# Side-chain replacements in a minibinder against a SUKH-3 immunity protein

The target is the SUKH-3 immunity protein of a toxin-antitoxin system from an unclassified Streptomyces, possibly one domain of it.

Target sequence: MNLAEQCATIDQLWASPFPDDHGRSAAGWGGPGYAVAELTRRHGPREEAEDRAEADRAALSALLTQGWGPPYRFSLWSVHTRALEQGAVVPEPWGWLSACAQELHSWCVGERWVALAVAHQGDDQPYQLLAVVTDVAPP

Starting minibinder: SIFDKIGEIFDKVLAGFDTVEEYEELLEEIEEVLEIVETSSDPKLIAIQERVRYLYRAARRQKRALQ

In silico complex, binder last:
Amino acid sequence: MNLAEQCATIDQLWASPFPDDHGRSAAGWGGPGYAVAELTRRHGPREEAEDRAEADRAALSALLTQGWGPPYRFSLWSVHTRALEQGAVVPEPWGWLSACAQELHSWCVGERWVALAVAHQGDDQPYQLLAVVTDVAPP
Amino acid sequence: SIFDKIGEIFDKVLAGFDTVEEYEELLEEIEEVLEIVETSSDPKLIAIQERVRYLYRAARRQKRALQ
């Protein structure tokens, strides 16, 4: 998926109603208050695949910055440690994001947040660039 | 705590540095934390090993970008 297609996907995700239930959606995956799409997928040796996925996010983030201004960059570390140490229930999409991603590039666009995540869901899984749209405030 | 230290390292990685020397210092700091988490039998520290490895890779990536 090239940059123009990635932007179109984000626009469609942003404009669409969120699913009523957690699960697959027309745009990818979602649930009440959020929707997710895979923009790119990188296979191969871990560090190379991660570097490519990070470069994918950097390129898209630079393009989105032209329209939305610079992103707010933040870590999911505190979300992860609360879930791990305290058994706290973390609202979706932040719960599963904290399990597979470390850093987000985010924008507040109208009454929704748009976030870009480099996700890795298991040792033998590819690195993904994910777009997330949500009306759930980060915890 | 070591969790607080990891949080501080995350903040540094997010902010970034302007010089290779600053990244070399950060990498040394991360290596110290890595030694602790990789040699521990504490399940909480085992669970965060990959996150500390991520910080090392991220800092090295950012250092490469300056060179």
């Amino acid at each position: 998926m090239n940059l123009a297609e990635q932007c179109a996907t984000i626009d469609q995700l942003w404009a669409s109603p969120f699913p009523d239930d957690h699960g697959r959606s027309a745009a990818g995956w979602g649930g009440p208050g959020y929707a997710v799409a895979e923009l790119t997928r990188r296979h191969g040796p871990r560090e190379e695949a991660e570097d490519r996925a990070e470069a994918d996010r950097a390129a898209l983030s630079a393009l989105l910055t032209q329209g939305w201004g610079p992103p707010y960059r933040f870590s999911l570390w505190s979300v992860h440690t609360r879930a791990l140490e305290q058994g706290a229930v973390v609202p979706e999409p932040w719960g599963w994001l904290s399990a597979c991603a470390q850093e987000l590039h985010s924008w507040c666009v109208g009454e929704r947040w748009v976030a870009l995540a480099v996700a890795h869901q298991g040792d033998d899984q590819p690195y993904q660039l994910l777009a997330v749209v949500t009306d759930v405030a980060p915890p | 705590s070591i969790f607080d230290k990891i949080g501080e390292i995350f903040d540094k990685v997010l902010a970034g540095f302007d010089t290779v020397e600053e990244y070399e210092e950060l990498l040394e700091e991360i290596e110290e934390v890595l030694e602790i988490v990789e040699t521990s039998s504490d399940p909480k520290l085992i669970a965060i090993q990959e996150r500390v490895r991520y910080l090392y890779r991220a800092a090295r990536r950012q250092k490469r970008a300056l060179q």

All structures and binding effects described here come from computation rather than measurement.

Trial 1. Binding with Arg64→Asn in the binder is predicted to worsen. On helix 3, Arg64 forms salt bridges with target Glu47 and Asp51, whereas the shorter, neutral asparagine finds no lasting partner. Binder Ala47 also leaves target Leu84. The lost charge pairing is the likely cost, and the starting design remains the baseline.

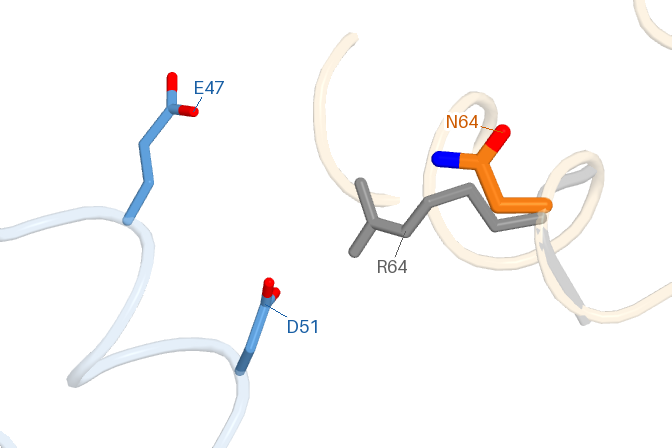
Arg64→Asn beside target Glu47 and Asp51, with the old side chain gray, the new one orange and target residues blue. Here and below, any dashes link polar atoms that lie close in one sampled model; the description keeps to bonds found in a majority of the models.

Trial 2. Against the baseline, Arg51→Glu is predicted to win on binding. This helix 3 arginine lies against target Trp77, His80 and Gln102, hydrogen bonding to the latter two and to the Ser98 backbone. Glutamate keeps the Trp77 contact and bonds to target Ser75 instead. Binder Tyr54 gains a hydrogen bond to target Glu54, and binder Phe10 trades target Trp77 for Phe74 and Glu103, so the benefit may come from a broader resettling. Glu51 is carried forward.

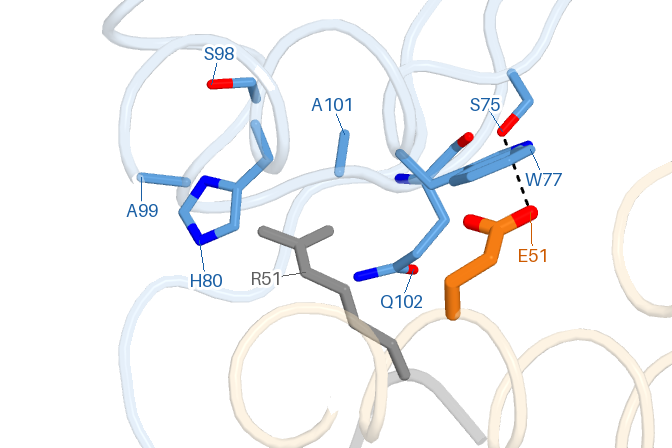
Arg51→Glu among target residues including Ser75, Trp77, His80, Ser98 and Gln102.

Trial 3. The Glu50→Ile form of the binder is modelled to grip the target far less tightly. The glutamate, on helix 3, pairs with target Arg46, while isoleucine only grazes target Gln102. Helix 1 also loses some packing. A hydrocarbon side chain presumably cannot make up for the salt bridge, and the binder keeps Glu50.

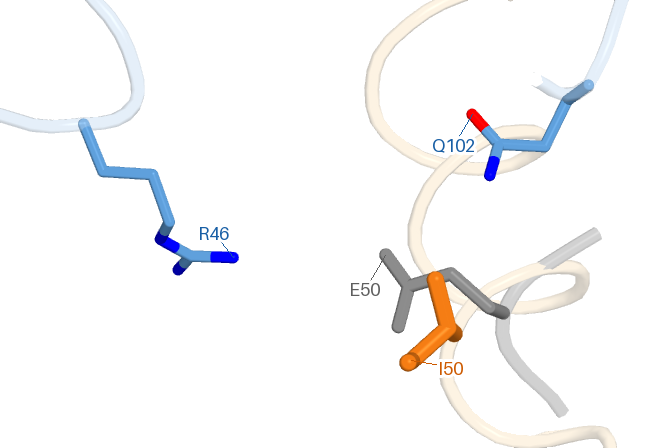
Binder Glu50→Ile with target Arg46 and Gln102.

Trial 4. With Arg61→His, the binder is expected to bind much less tightly. Arg61 reaches from helix 3 to form a salt bridge with target Asp51 and rest against target Glu54. The variant cannot be placed reliably, so its contacts are unknown, but a shorter, mostly neutral histidine plausibly suits this acidic patch poorly. Arg61 stays.

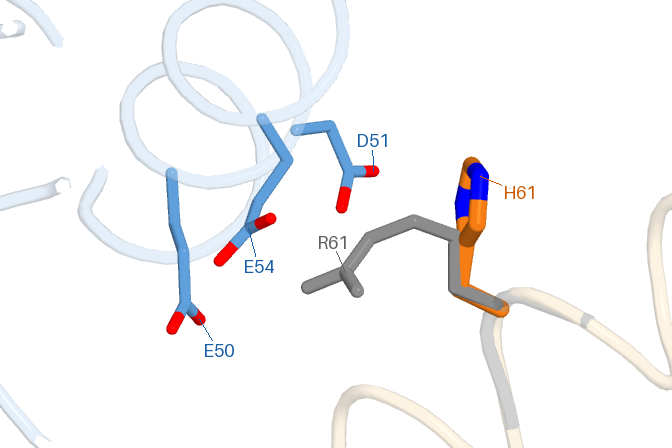
Arg61→His laid onto the baseline pose, near target Glu50, Asp51 and Glu54.

Trial 5. Predicted binding worsens with Phe10→Ser. On helix 1, the phenyl ring covers target Phe74, Ser75 and Glu103, all strand residues. Serine just brushes target Ser75 and Trp77, and binder Tyr54 loses a hydrogen bond to target Arg57. The small polar side chain probably leaves too much surface uncovered, and the replacement is dropped.

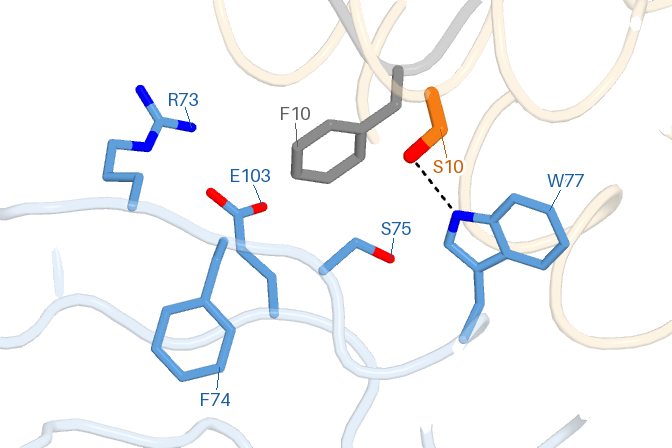
Phe10→Ser with target Arg73, Phe74, Ser75, Trp77 and Glu103.

Trial 6. Against the baseline, Ile6→Glu loses heavily on computed binding. Ile6, on helix 1, makes only glancing contact with target Trp77, and the glutamate variant has no dependable docked arrangement. Such a light contact hardly explains the loss, though a charge may be unwelcome beside the indole or against the binder's own core. The baseline stands.

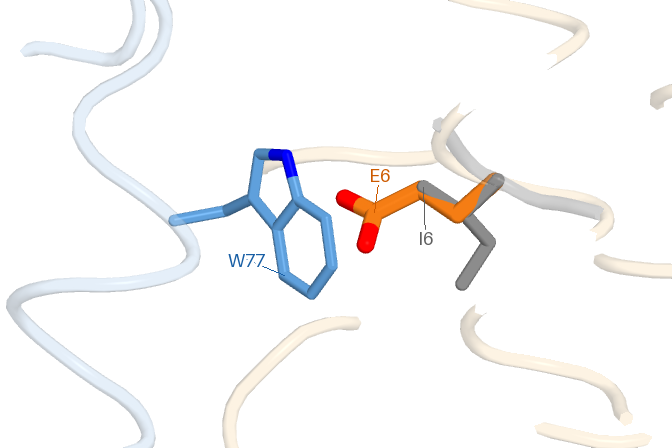
Ile6→Glu superimposed on the baseline pose, beside target Trp77.

Trial 7. The form carrying Gly7→Met and Arg57→Gln is predicted to grip the target about as tightly. On helix 1, methionine settles against target Trp77 and Thr81, where glycine scarcely reached the tryptophan. On helix 3, glutamine gives up the salt bridge to target Glu50 but removes a positive charge near target Arg46. The binder shifts, and its Glu51 loses the bond to target Ser75. Gains and losses may cancel, and neither replacement is kept.

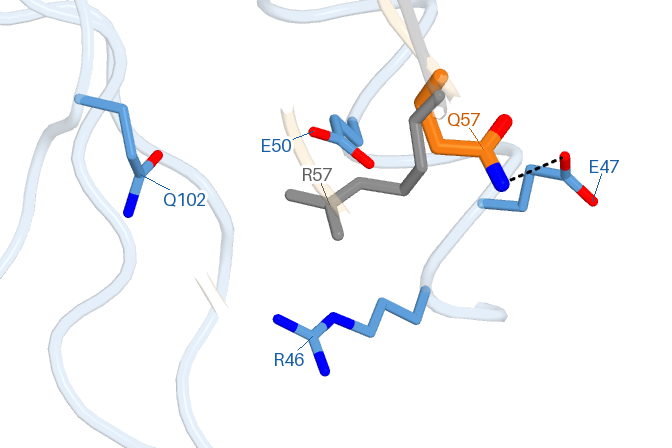
Binder Arg57→Gln with target Arg46, Glu47, Glu50 and Gln102.

Trial 8. With Ile6→Phe, the binder is expected to bind far less tightly. Phenylalanine meets target Trp77 more fully than isoleucine does, but binder Phe10 comes away from target Phe74 and Glu103, and binder Glu51 from target Ser75. Those same losses accompany a tie in trial 7, so they cannot be the whole explanation. The ring may simply be too bulky here, and it is discarded.

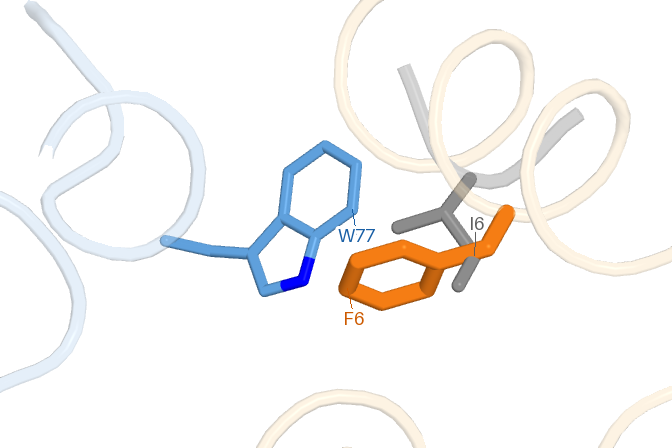
Ile6→Phe next to target Trp77.

Trial 9. Binding with Tyr54→Ala is computed to worsen sharply. From the middle of helix 3, the tyrosine lies against target Gln102 and Glu103 and hydrogen bonds to target Glu54, Arg57 and Glu103. The variant has no trustworthy placement, probably because a methyl group supplies neither the ring's surface nor the hydroxyl's bonds. Tyr54 is retained.

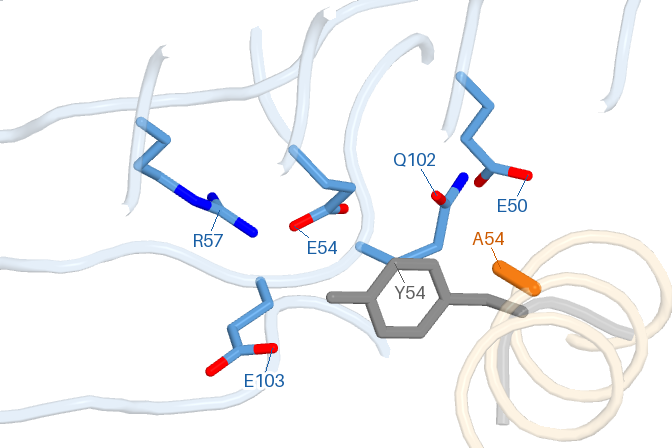
Tyr54→Ala laid onto the baseline pose, with target Glu50, Glu54, Arg57, Gln102 and Glu103.

Trial 10. Against the baseline, Arg57→Asp together with Arg64→Lys is predicted to lose by a wide margin. On helix 3, binder Arg57 pairs with target Glu50, and binder Arg64 with target Glu47 and Asp51. How the variant docks is uncertain. Aspartate may be repelled by the acids, and lysine may bridge them less well, but the effects cannot be separated. Neither is carried forward.

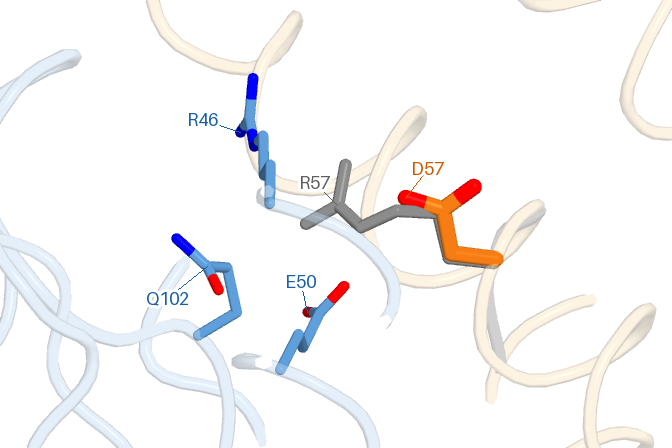
Binder Arg57→Asp overlaid on the baseline pose, near target Arg46, Glu50 and Gln102.

Trial 11. The Phe10→Arg form is modelled to hold the target less tightly. Of the ring's contacts with target Phe74, Ser75 and Glu103, arginine preserves only Ser75. Hydrogen bonds from binder Glu51 to target Ser75 and from binder Tyr54 to target Glu54 also disappear. A flexible, charged chain seems a poor substitute for the ring, and Phe10 stays.

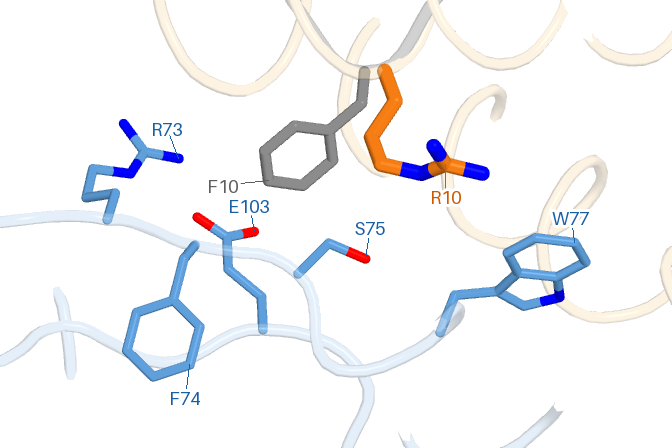
Phe10→Arg beside target Arg73, Phe74, Ser75, Trp77 and Glu103.

Trial 12. With Phe10→Leu, binding is expected to be much weaker. No reliable complex emerges to show what becomes of the ring's contacts along the target strands. Taken with serine and arginine, this suggests that the flat aromatic shape matters beyond hydrophobicity, although the contacts do not explain why leucine fares worst. The baseline is unchanged.

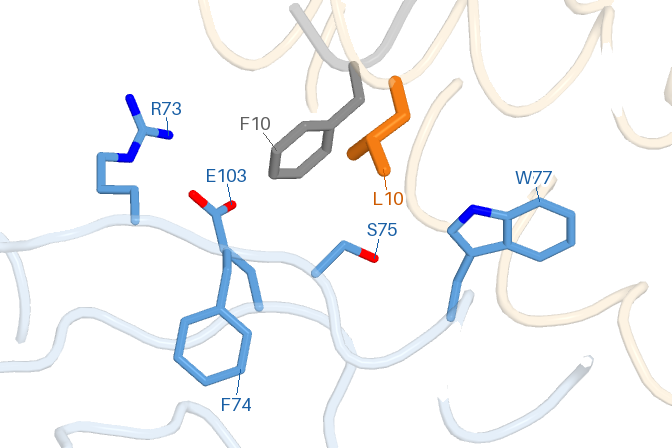
Phe10→Leu laid onto the baseline pose, with target Arg73, Phe74, Ser75, Trp77 and Glu103.

Trial 13. Binding with Ile6→Val and Gln49→Arg is predicted to improve. Valine, though smaller, sits against target Trp77 where isoleucine only skimmed it. Binder Phe10 moves from target Phe74 and Glu103 to Trp77 and Gln102, binder Leu14 picks up target Phe74, and binder Glu51 releases target Ser75. Position 49, on helix 3, has no persistent target contact before or after. Helix 1 may seat better, or the added positive charge may suit the acidic target, so neither replacement earns sole credit. Both enter the baseline.

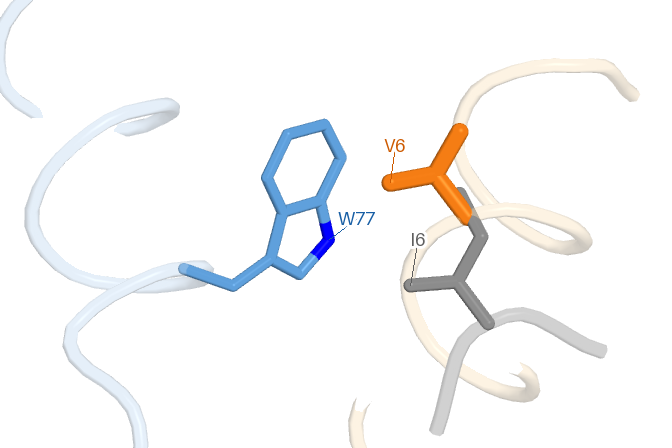
Ile6→Val beside target Trp77.

Trial 14. Against the baseline, Arg60→Pro loses badly on predicted binding. The arginine's salt bridge to target Glu47 goes, and proline makes no stable contact in return. Binder Arg64 also loses target Glu47 and Asp51, and binder Ala47 loses target Leu84. Proline lacks a backbone amide hydrogen and probably distorts helix 3, which would explain the spreading damage. Arg60 remains.

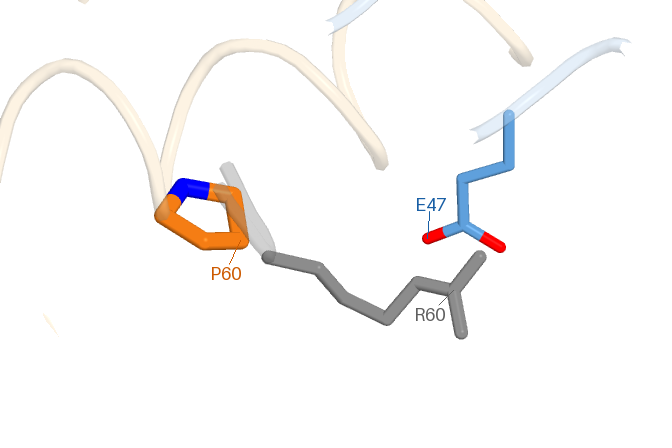
Arg60→Pro with target Glu47.

Trial 15. The Arg57→Tyr form of the binder is computed to grip the target more tightly. Arginine pairs with target Glu50 but sits close to the like charge of target Arg46. Tyrosine instead lies against target Arg46 and Glu47, while binder Arg61 gains packing with target Asp51 and loses its bridge to target Glu50. Ring packing and relief of repulsion apparently outweigh the lost ion pairs. Tyr57 joins the baseline.

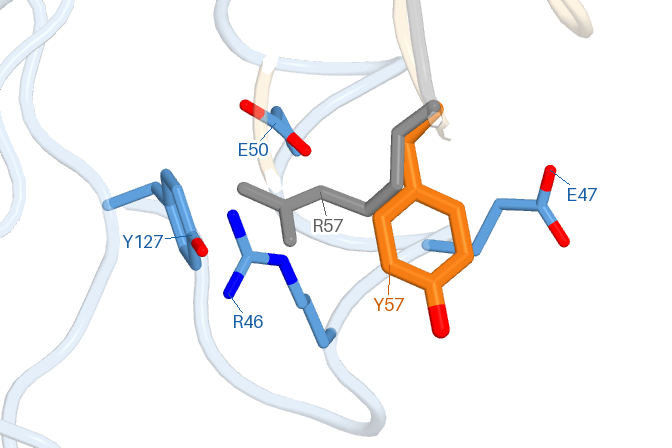
Binder Arg57→Tyr among target Arg46, Glu47, Glu50 and Tyr127.

Trial 16. With Leu14→Asn and Tyr57→Lys, the binder is expected to bind far less tightly. Leu14, on helix 1, covers target Arg73, Phe74 and Glu103, and Tyr57 rests on target Arg46 and Glu47. The variant's position on the target is unresolved. Asparagine sacrifices nonpolar surface and lysine restores a positive charge near target Arg46, so either or both could be responsible. Both are dropped.

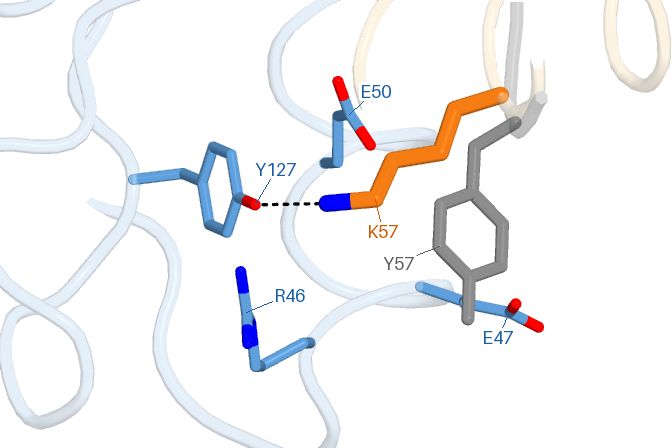
Tyr57→Lys superimposed on the baseline pose, with target Arg46, Glu47, Glu50 and Tyr127.

Trial 17. Predicted binding roughly holds with Ile48→Val. Both side chains reach from helix 3 to target Trp77, and no other contacts change. Isoleucine's extra carbon appears to contribute little, but with no clear gain the baseline keeps Ile48.

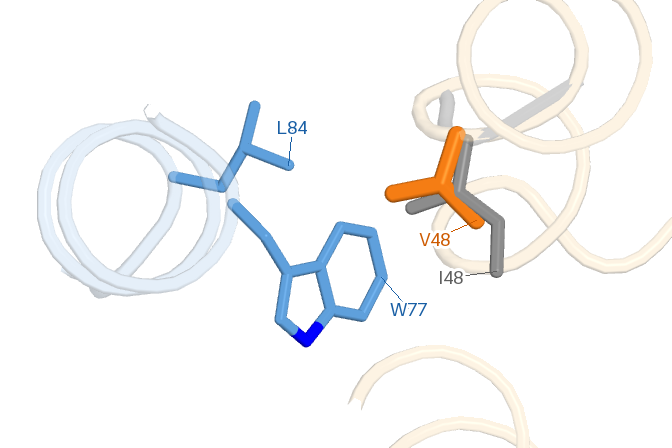
Ile48→Val near target Trp77 and Leu84.

Trial 18. Against the baseline, Arg53→Gln is predicted to lose heavily on binding. This helix 3 arginine is only marginally in contact with target Arg46 and Asp123, and glutamine actually adds a hydrogen bond to Arg46. Binder Phe10 gains target Ser75, while binder Leu14 loses target Arg73. These modest changes do not explain so large a loss. Arg53 is kept.

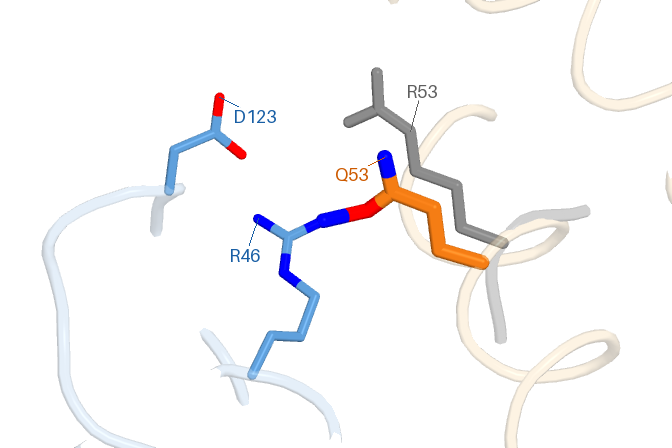
Arg53→Gln with target Arg46 and Asp123.

The best design overall is the baseline set in trial 15, carrying Ile6→Val, Gln49→Arg, Arg51→Glu and Arg57→Tyr. It is predicted to bind far better than the start, and its interface is modelled with confidence.

Final sequence: SIFDKVGEIFDKVLAGFDTVEEYEELLEEIEEVLEIVETSSDPKLIAIREEVRYLYYAARRQKRALQ

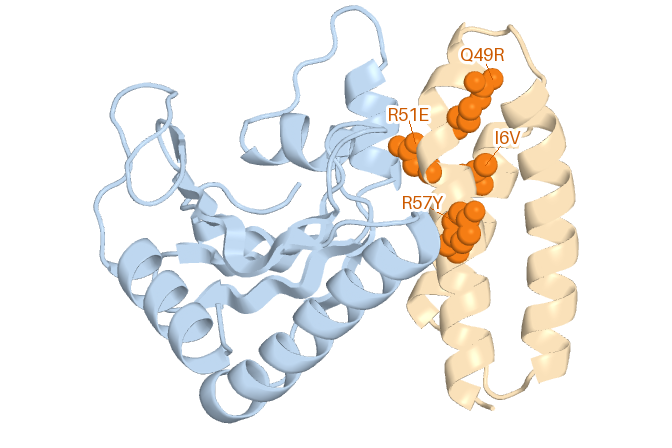
The whole final complex, with the target pale blue, the binder pale orange and side chains that differ from the start as orange spheres.

The predictions favor a binder that covers target Trp77 and the neighboring strands with well-fitted nonpolar side chains. Binder Phe3, Val6, Phe10 and Ile48 gather around the tryptophan, flanked by Leu14 on the strands and Ala47 on target Leu84. Position 10 does best with its aromatic ring, position 6 appears to need a compact aliphatic residue, and position 48 accepts isoleucine or valine. Nearby, glutamate is preferred to arginine at binder position 51, where it ends up hydrogen bonded to target His80, and binder Tyr54 offers a ring to target Gln102 and a hydrogen bond to target Glu103.

Along the rest of helix 3, the predictions favor matched charges: binder Arg60, Arg61 and Arg64 facing the acidic patch of target Glu47, Asp51 and Glu54, and binder Glu50 and a neutral, aromatic Tyr57 beside target Arg46. They also favor keeping binder Arg53, despite its faint contacts. They disfavor bulk or negative charge at position 6, proline at position 60, and removing the charges at positions 50, 61 or 64.